The target is the plasmid stabilization system protein ParE from Belliella, and the binder is a nanobody; each chain is numbered sequentially from its first residue.

Target sequence: MNYKVVWTEEAEISLSEVIDYLDKKWYQKQVLRFLEKLDKTISIVRETPLIYPEFGPLKVRRALINKQTSLFFKIEKDDIIILSVRDNKRSPRF
Starting nanobody, the first parent: EVQLVESGGGLVQAGGSLRLSCVASGISSKILFTAWYRQPPGNERDWVATIYRPSYFNADSVKGRFTVSRDNAKNTLYLQMNSLEPEDTATYYCWDLSRQIWGQGTLVTVSS

In silico complex, binder last:
Amino acid sequence: MNYKVVWTEEAEISLSEVIDYLDKKWYQKQVLRFLEKLDKTISIVRETPLIYPEFGPLKVRRALINKQTSLFFKIEKDDIIILSVRDNKRSPRF
Amino acid sequence: EVQLVESGGGLVQAGGSLRLSCVASGISSKILFTAWYRQPPGNERDWVATIYRPSYFNADSVKGRFTVSRDNAKNTLYLQMNSLEPEDTATYYCWDLSRQIWGQGTLVTVSS
């Protein structure tokens, strides 16, 4: 219901890498659009995290931010733990 | 619990400057991605600037006049506003994207 959103250090680093790439290759508008989609994705994950199926032994869930990028998270007690932000063509790091 | 508290607003003459602060209190973890928004009287909340580590982005309407910075040791985000114009009059809010929380706002009034 009102899950607390917590970011791991790896999640912070991986998000920063995505934003740095967008900032380097694209204009400000594309970075801001990505941040807007990220914000909406986190909001949906916080509200209804169980609609995202678990995969792997670590109970990780994946939410699409856009066609190129996904948010990886898990649920622990009252927390949504953001694990990483990754390009959809790359293996997640956990 | 986590709160964001803005301060530094007030009345200033056109051409003047103000520095706003947004302090995160009750947080055991750092501010990751934060933004400044403003809401002019009778209007919707508009984006002003975003910071995510050493990089920042400003809305076109404030480029060259506003600078955002962060002091991670104090969990504080700053907005330096220079060359203020009457259209900058608004309540200024900080937004923590990571935790999905708003501050309560601080009023800036720019007189001509």

Structures and effects on binding alike are computed, resting on how convincing a structure prediction model finds each interface, and none has been measured.

## Candidate 1: S98G

The replacement is in CDR3, where the binder's S98 packs against target W7. It is predicted to be beneficial, and G98 enters the parent. The glycine has no side chain to pack, but its backbone now hydrogen-bonds to W7. A plausible reading is that losing the small polar side chain lets the loop sit closer to the tryptophan.

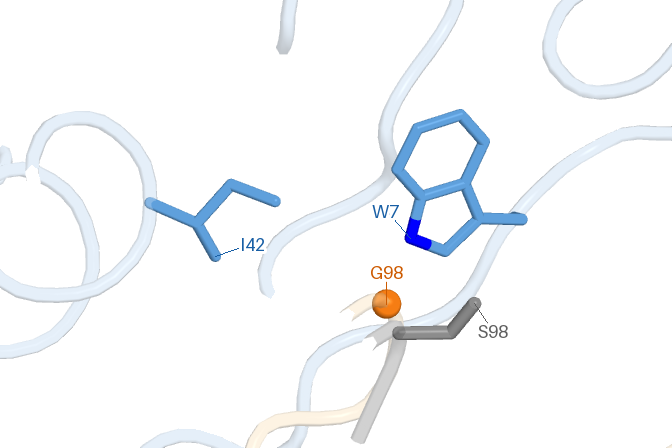
Close-up of S98G with target residues W7 and I42, the old side chain in gray, the new residue in orange and the target in blue. These views use one predicted model apiece and draw its polar contacts as dashes; the text counts only contacts that most of the models share.

## Candidate 2: T50R + R53N + G98R

Two replacements fall in CDR2 and one in CDR3. In the parent, T50 packs on target L32, R53 forms a salt bridge with target D20, and G98 holds its backbone hydrogen bond to W7. The combination is predicted to be strongly deleterious, so the parent is unchanged. The model no longer places the complex reliably, and new contacts cannot be read. R53N does remove the positive charge that pairs with D20, which probably contributes, though the three effects cannot be separated.

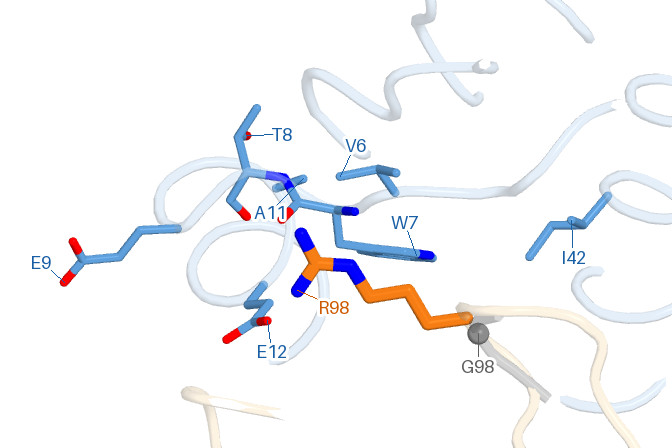
Close-up of G98R, laid onto the parent's pose, near target residues W7, E9, E12 and I42.

## Candidate 3: L32M + L97F + G98K

The binder's L32, in CDR1, has no steady contact with the target. In CDR3, L97 packs on target L35, L38 and D39, while G98 bonds to W7 through its backbone. Predicted affinity falls, and the parent stands. M32 still finds no steady partner, and F97 keeps L35 and D39 but loses L38. K98 retains the backbone bond, packs on W7 and E12, and adds a salt bridge with E12. The contacts do not explain why these apparent gains fail to help.

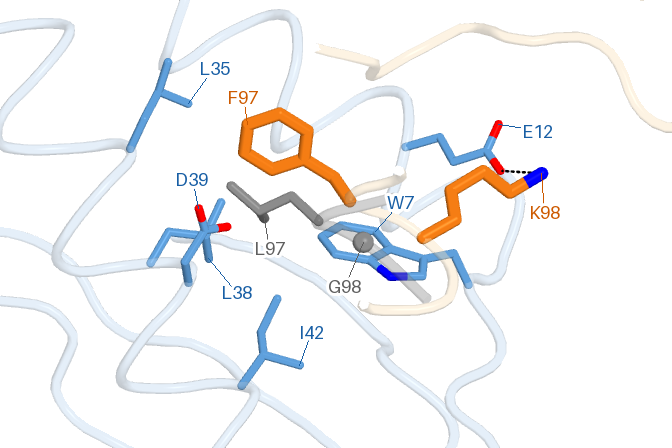
Close-up of L97F and G98K with target residues W7, E12, L35, L38 and D39.

## Candidate 4: L32Q + F57W

L32 is again without a steady contact, whereas F57, in CDR2, packs on target Q28 and L32. Together the replacements are predicted to weaken binding greatly, and the parent is kept. No dependable arrangement of the complex emerges, so the contacts of Q32 and W57 stay unknown. The larger tryptophan may not fit where phenylalanine does, but the polar glutamine could equally be at fault.

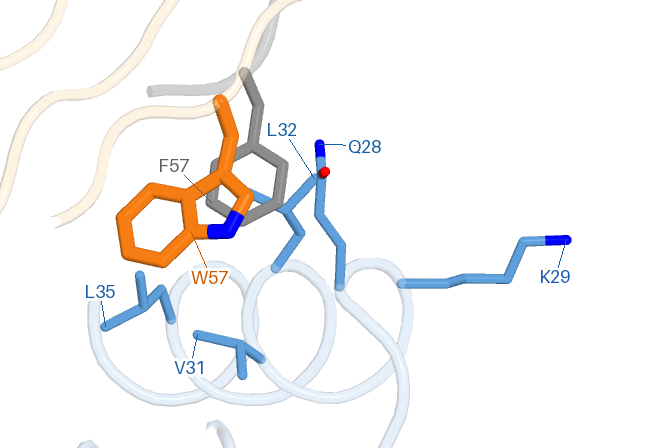
Close-up of F57W with target residues Q28, V31, L32 and L35.

## Candidate 5: K30R + S55Y

K30 in CDR1 lies at the edge of contact with target E12, and S55 in CDR2 has a similarly marginal contact with target Q28. The pair is predicted to strengthen binding, and both replacements join the parent. R30 forms a salt bridge with E12. Y55 packs on I19, D23, Q28 and V31 and hydrogen-bonds to D23. The likely reason is that a large aromatic residue with a polar group covers surface that serine cannot reach, though the share owed to R30 is not isolated.

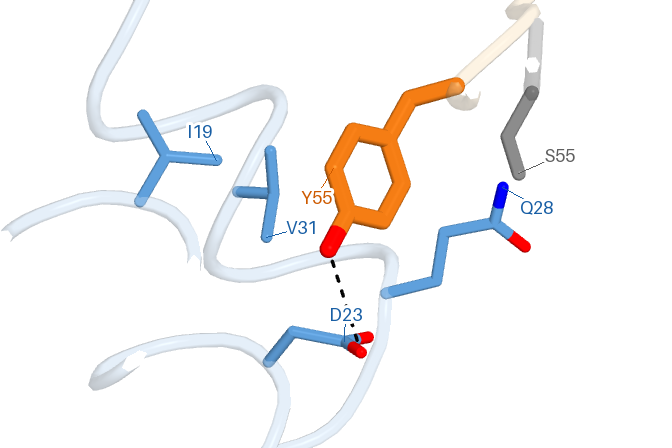
Close-up of S55Y with target residues I19, D23, Q28 and V31.

## Candidate 6: Y52F + Y55D + F57Y

All three positions are in CDR2. Y52 packs on target L15 and I19; Y55 has the contacts just described; F57 packs on target Q28, V31 and L32. The combination is predicted to be strongly deleterious and is not carried forward. F52 touches S16 and I19, and Y57 keeps its packing while gaining a hydrogen bond to D23. D55, however, places a negative charge near the negative D23. That repulsion, with the loss of the tyrosine's packing, is a likely cause, but it is not tested separately here.

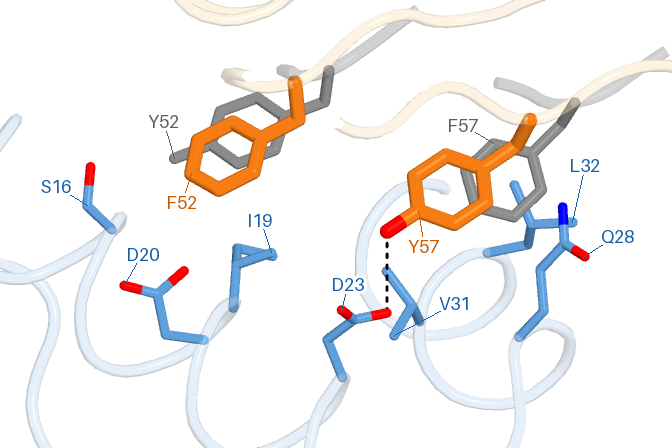
Close-up of Y52F and F57Y with target residues S16, I19, D23, Q28, V31 and L32.

## Candidate 7: F57S + W95Y + G98V

F57 packs on target Q28, V31 and L32. In CDR3, W95 packs on and hydrogen-bonds to target D39, and G98 bonds to W7 through its backbone. Predicted affinity falls, leaving the parent as it was. S57 hydrogen-bonds to Q28 but packs only on L32. Y95 preserves both kinds of contact with D39, and V98 adds packing on W7 to its backbone bond. The small, polar serine probably fills the nonpolar site around V31 poorly, although the other two replacements may also matter.

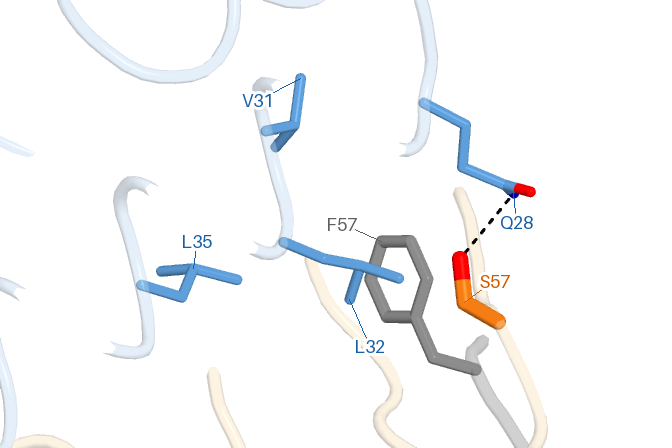
Close-up of F57S with target residues Q28, V31, L32 and L35.

## Candidate 8: R99L

This single replacement is in CDR3, where R99 makes slight contact with target V5 and W7. It is predicted to be deleterious, and R99 remains in the parent. L99 grazes V5 alone, and the neighboring Q100 loses its side-chain hydrogen bond to the backbone of target S43. The harm may therefore be indirect, through a small shift of the loop, since R99 itself has little contact to lose.

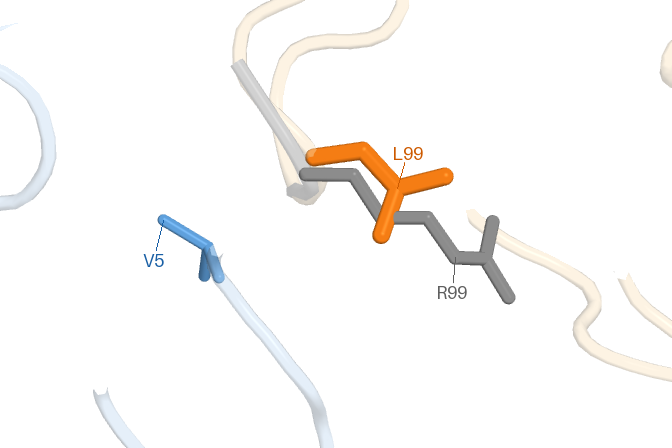
Close-up of R99L beside target residue V5.

## Candidate 9: F33L + P54D + G98L

F33 in CDR1 packs on target W7 and L15, P54 in CDR2 has no steady contact, and G98 offers W7 its backbone hydrogen bond. The set is predicted to be beneficial, and all three replacements enter the parent. L33 packs on target L35, and D54 still touches nothing steadily. L98 keeps the backbone bond and packs on W7 and L15. Nearby, R53 hydrogen-bonds to S16 and forms a salt bridge with D20. Added nonpolar contact from L98 is a reasonable explanation, but no single replacement can claim the gain.

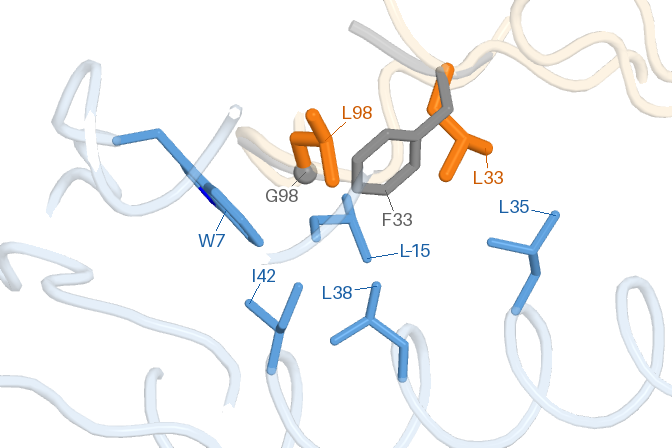
Close-up of F33L and G98L with target residues W7, L15, L35, L38 and I42.

## Candidate 10: F57D

F57 packs on target Q28, V31 and L32, and here it is replaced alone. The change is predicted to weaken binding, so F57 stays. D57 touches L32 but not Q28 or V31, and the framework residue W47 loses its packing on target L32. A small, charged side chain is probably a poor substitute for an aromatic ring against this largely nonpolar patch.

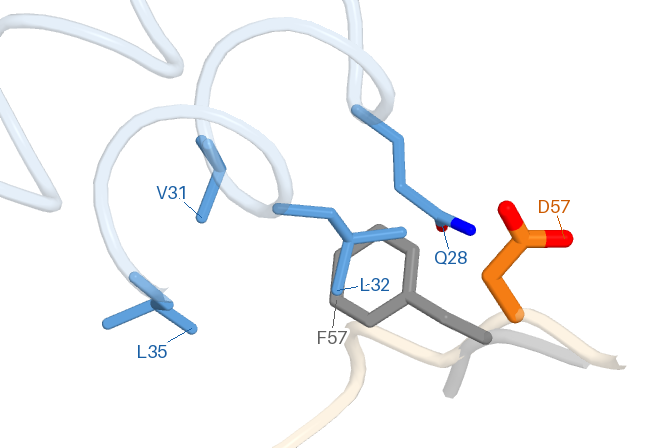
Close-up of F57D with target residues Q28, V31, L32 and L35.

## Candidate 11: L32I

The binder's L32 now packs on target E12, and the replacement exchanges it for an isomer of the same size. Predicted affinity rises, and I32 becomes part of the parent. The contact with E12 persists, while L98 gives up its packing on L15. Nothing in these contacts accounts for the improvement; isoleucine's different branching may suit the loop better, but that is conjecture.

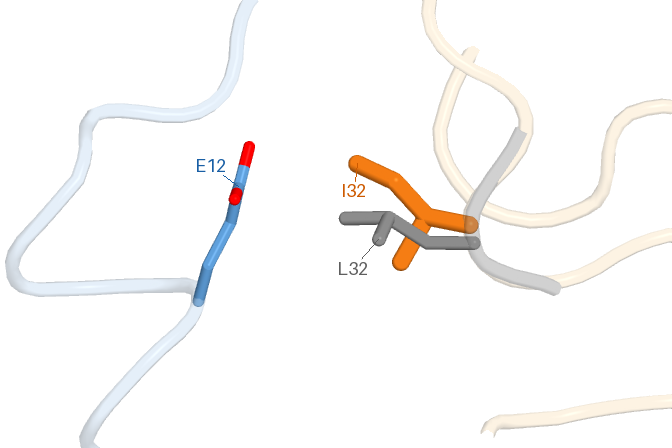
Close-up of L32I beside target residue E12.

## Candidate 12: F57V + R99W + Q100H

F57 keeps its packing on Q28, V31 and L32, and R99 only grazes V5. Q100 packs on target I42, S43 and R46, and its side chain hydrogen-bonds to D39 and to the backbone of S43. The combination is predicted to be strongly deleterious, and the parent does not change. V57 hardly reaches Q28 and L32. W99 packs on V5 and V6, while H100 bonds to D39 and R46 but loses the bond to S43. Valine is probably too small for the site of F57; the contribution of the CDR3 replacements is unresolved.

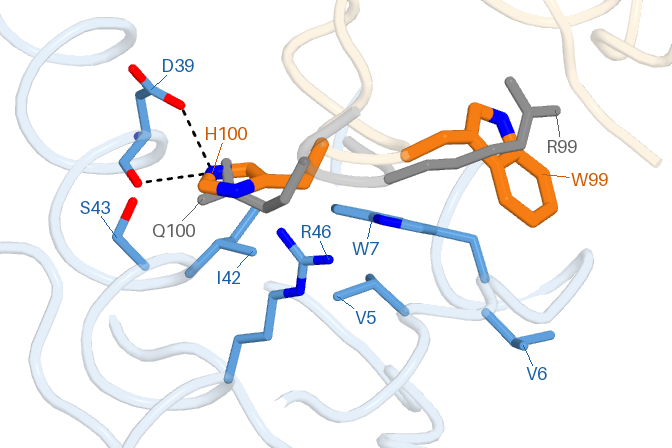
Close-up of R99W and Q100H with target residues V5, V6, D39, I42, S43 and R46.

## Candidate 13: R53E + L98I + R99F

R53 hydrogen-bonds to S16 and forms a salt bridge with D20. L98 packs on W7 and bonds to it through its backbone, and R99 sits at the margin of V5. Binding is predicted to weaken greatly, and the parent is retained. E53 keeps a hydrogen bond to S16 but not the salt bridge, I98 preserves both contacts with W7, and F99 gains little. Reversing the charge opposite D20 is the likeliest problem, though it is not isolated.

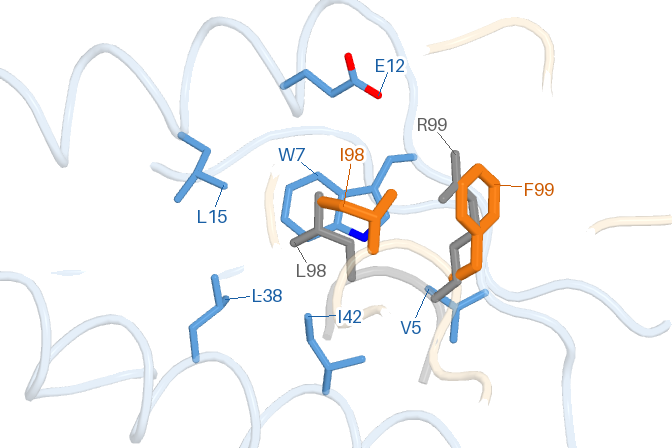
Close-up of L98I and R99F with target residues V5, W7, E12, L15 and I42.

## Candidate 14: Y55G

Y55 packs on I19, D23, Q28 and V31 and hydrogen-bonds to D23. Removing its side chain is predicted to be strongly deleterious, and Y55 stays in the parent. G55 has no steady contact, and the salt bridge between R30 and E12 disappears as well. The simplest inference is that this position needs a side chain large enough to cover the helix surface.

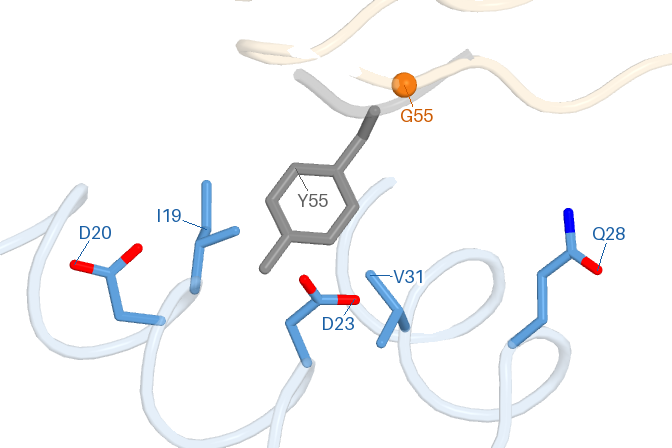
Close-up of Y55G with target residues I19, D23, Q28 and V31.

## Candidate 15: Y55I

The same tyrosine, with the same contacts, is exchanged for a branched nonpolar residue. The replacement is predicted to be neutral, and the parent keeps Y55. I55 packs on D23 alone and cannot form the tyrosine's hydrogen bond, while L98 regains packing on L15. Nonpolar bulk thus seems able to stand in for the aromatic ring, perhaps helped by adjustments elsewhere.

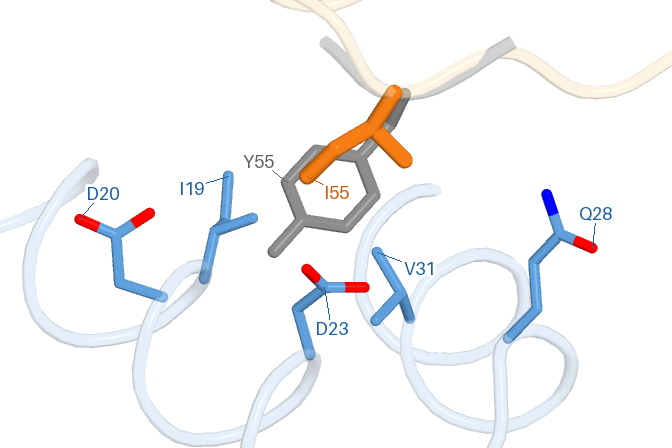
Close-up of Y55I with target residues I19, D23, Q28 and V31.

## Candidate 16: R53Y + Y55H + R99N

R53 holds S16 and D20, Y55 covers I19, D23, Q28 and V31, and R99 lies near V5. The three replacements together are predicted to be strongly deleterious, and the parent stands. Y53 has no steady contact. H55 hydrogen-bonds to D20 and D23 but packs on D23 alone, and N99 adds nothing. Loss of the positive charge facing D20 is a probable factor, with the others not excluded.

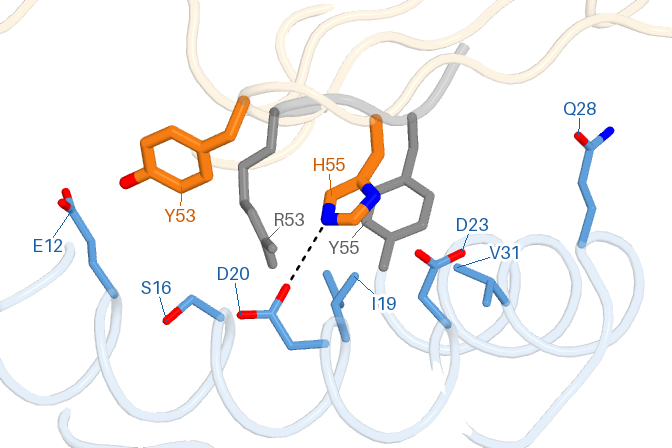
Close-up of R53Y and Y55H with target residues S16, I19, D20, D23, Q28 and V31.

## The best design

The best design is the parent established by L32I. It differs from the starting nanobody by K30R, L32I, F33L, P54D, S55Y and S98L, and its predicted affinity is far higher.

Final sequence: EVQLVESGGGLVQAGGSLRLSCVASGISSRIILTAWYRQPPGNERDWVATIYRDYYFNADSVKGRFTVSRDNAKNTLYLQMNSLEPEDTATYYCWDLLRQIWGQGTLVTVSS

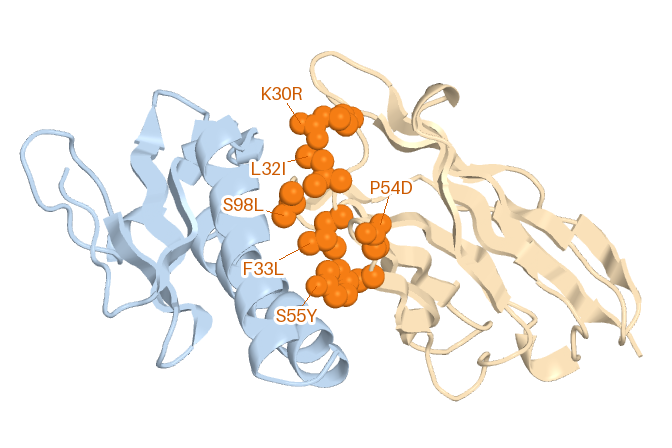
The whole final complex, with the target in pale blue, the binder in pale orange and the side chains that differ from the start as orange spheres.

## What this target asks of a binder

The predictions favor a nanobody that joins nonpolar packing to well-placed charge. F57 is the clearest anchor: it covers target Q28, V31 and L32, and every replacement tried there accompanies a predicted loss, with F57D doing so alone. An aromatic phenylalanine is favored, and small or charged residues are best avoided. Position 55 needs bulk over I19, D23, Q28 and V31; tyrosine and isoleucine are predicted to serve equally well, glycine far worse, and aspartate is risky beside D23.

Target E12, D20 and D23 make this side of the site acidic. Arginine at 53 suits D20 and S16, and every candidate that loses it fares far worse, though always alongside other changes. R30 pairs with E12, but its own value is untested.

In CDR3, position 98 meets W7. Glycine is predicted to improve on serine, and leucine appears in a beneficial set, whereas arginine, lysine, valine and isoleucine appear only in weaker combinations, so shape seems to matter as well as polarity. R99 is worth keeping despite its slight contacts, since R99L alone is unfavorable. W95, L97 and Q100 reach D39 and its neighbors; they were altered only in combinations that lost ground, which makes keeping them prudent rather than proven. At position 32, isoleucine is favored over leucine, for reasons the contacts do not reveal.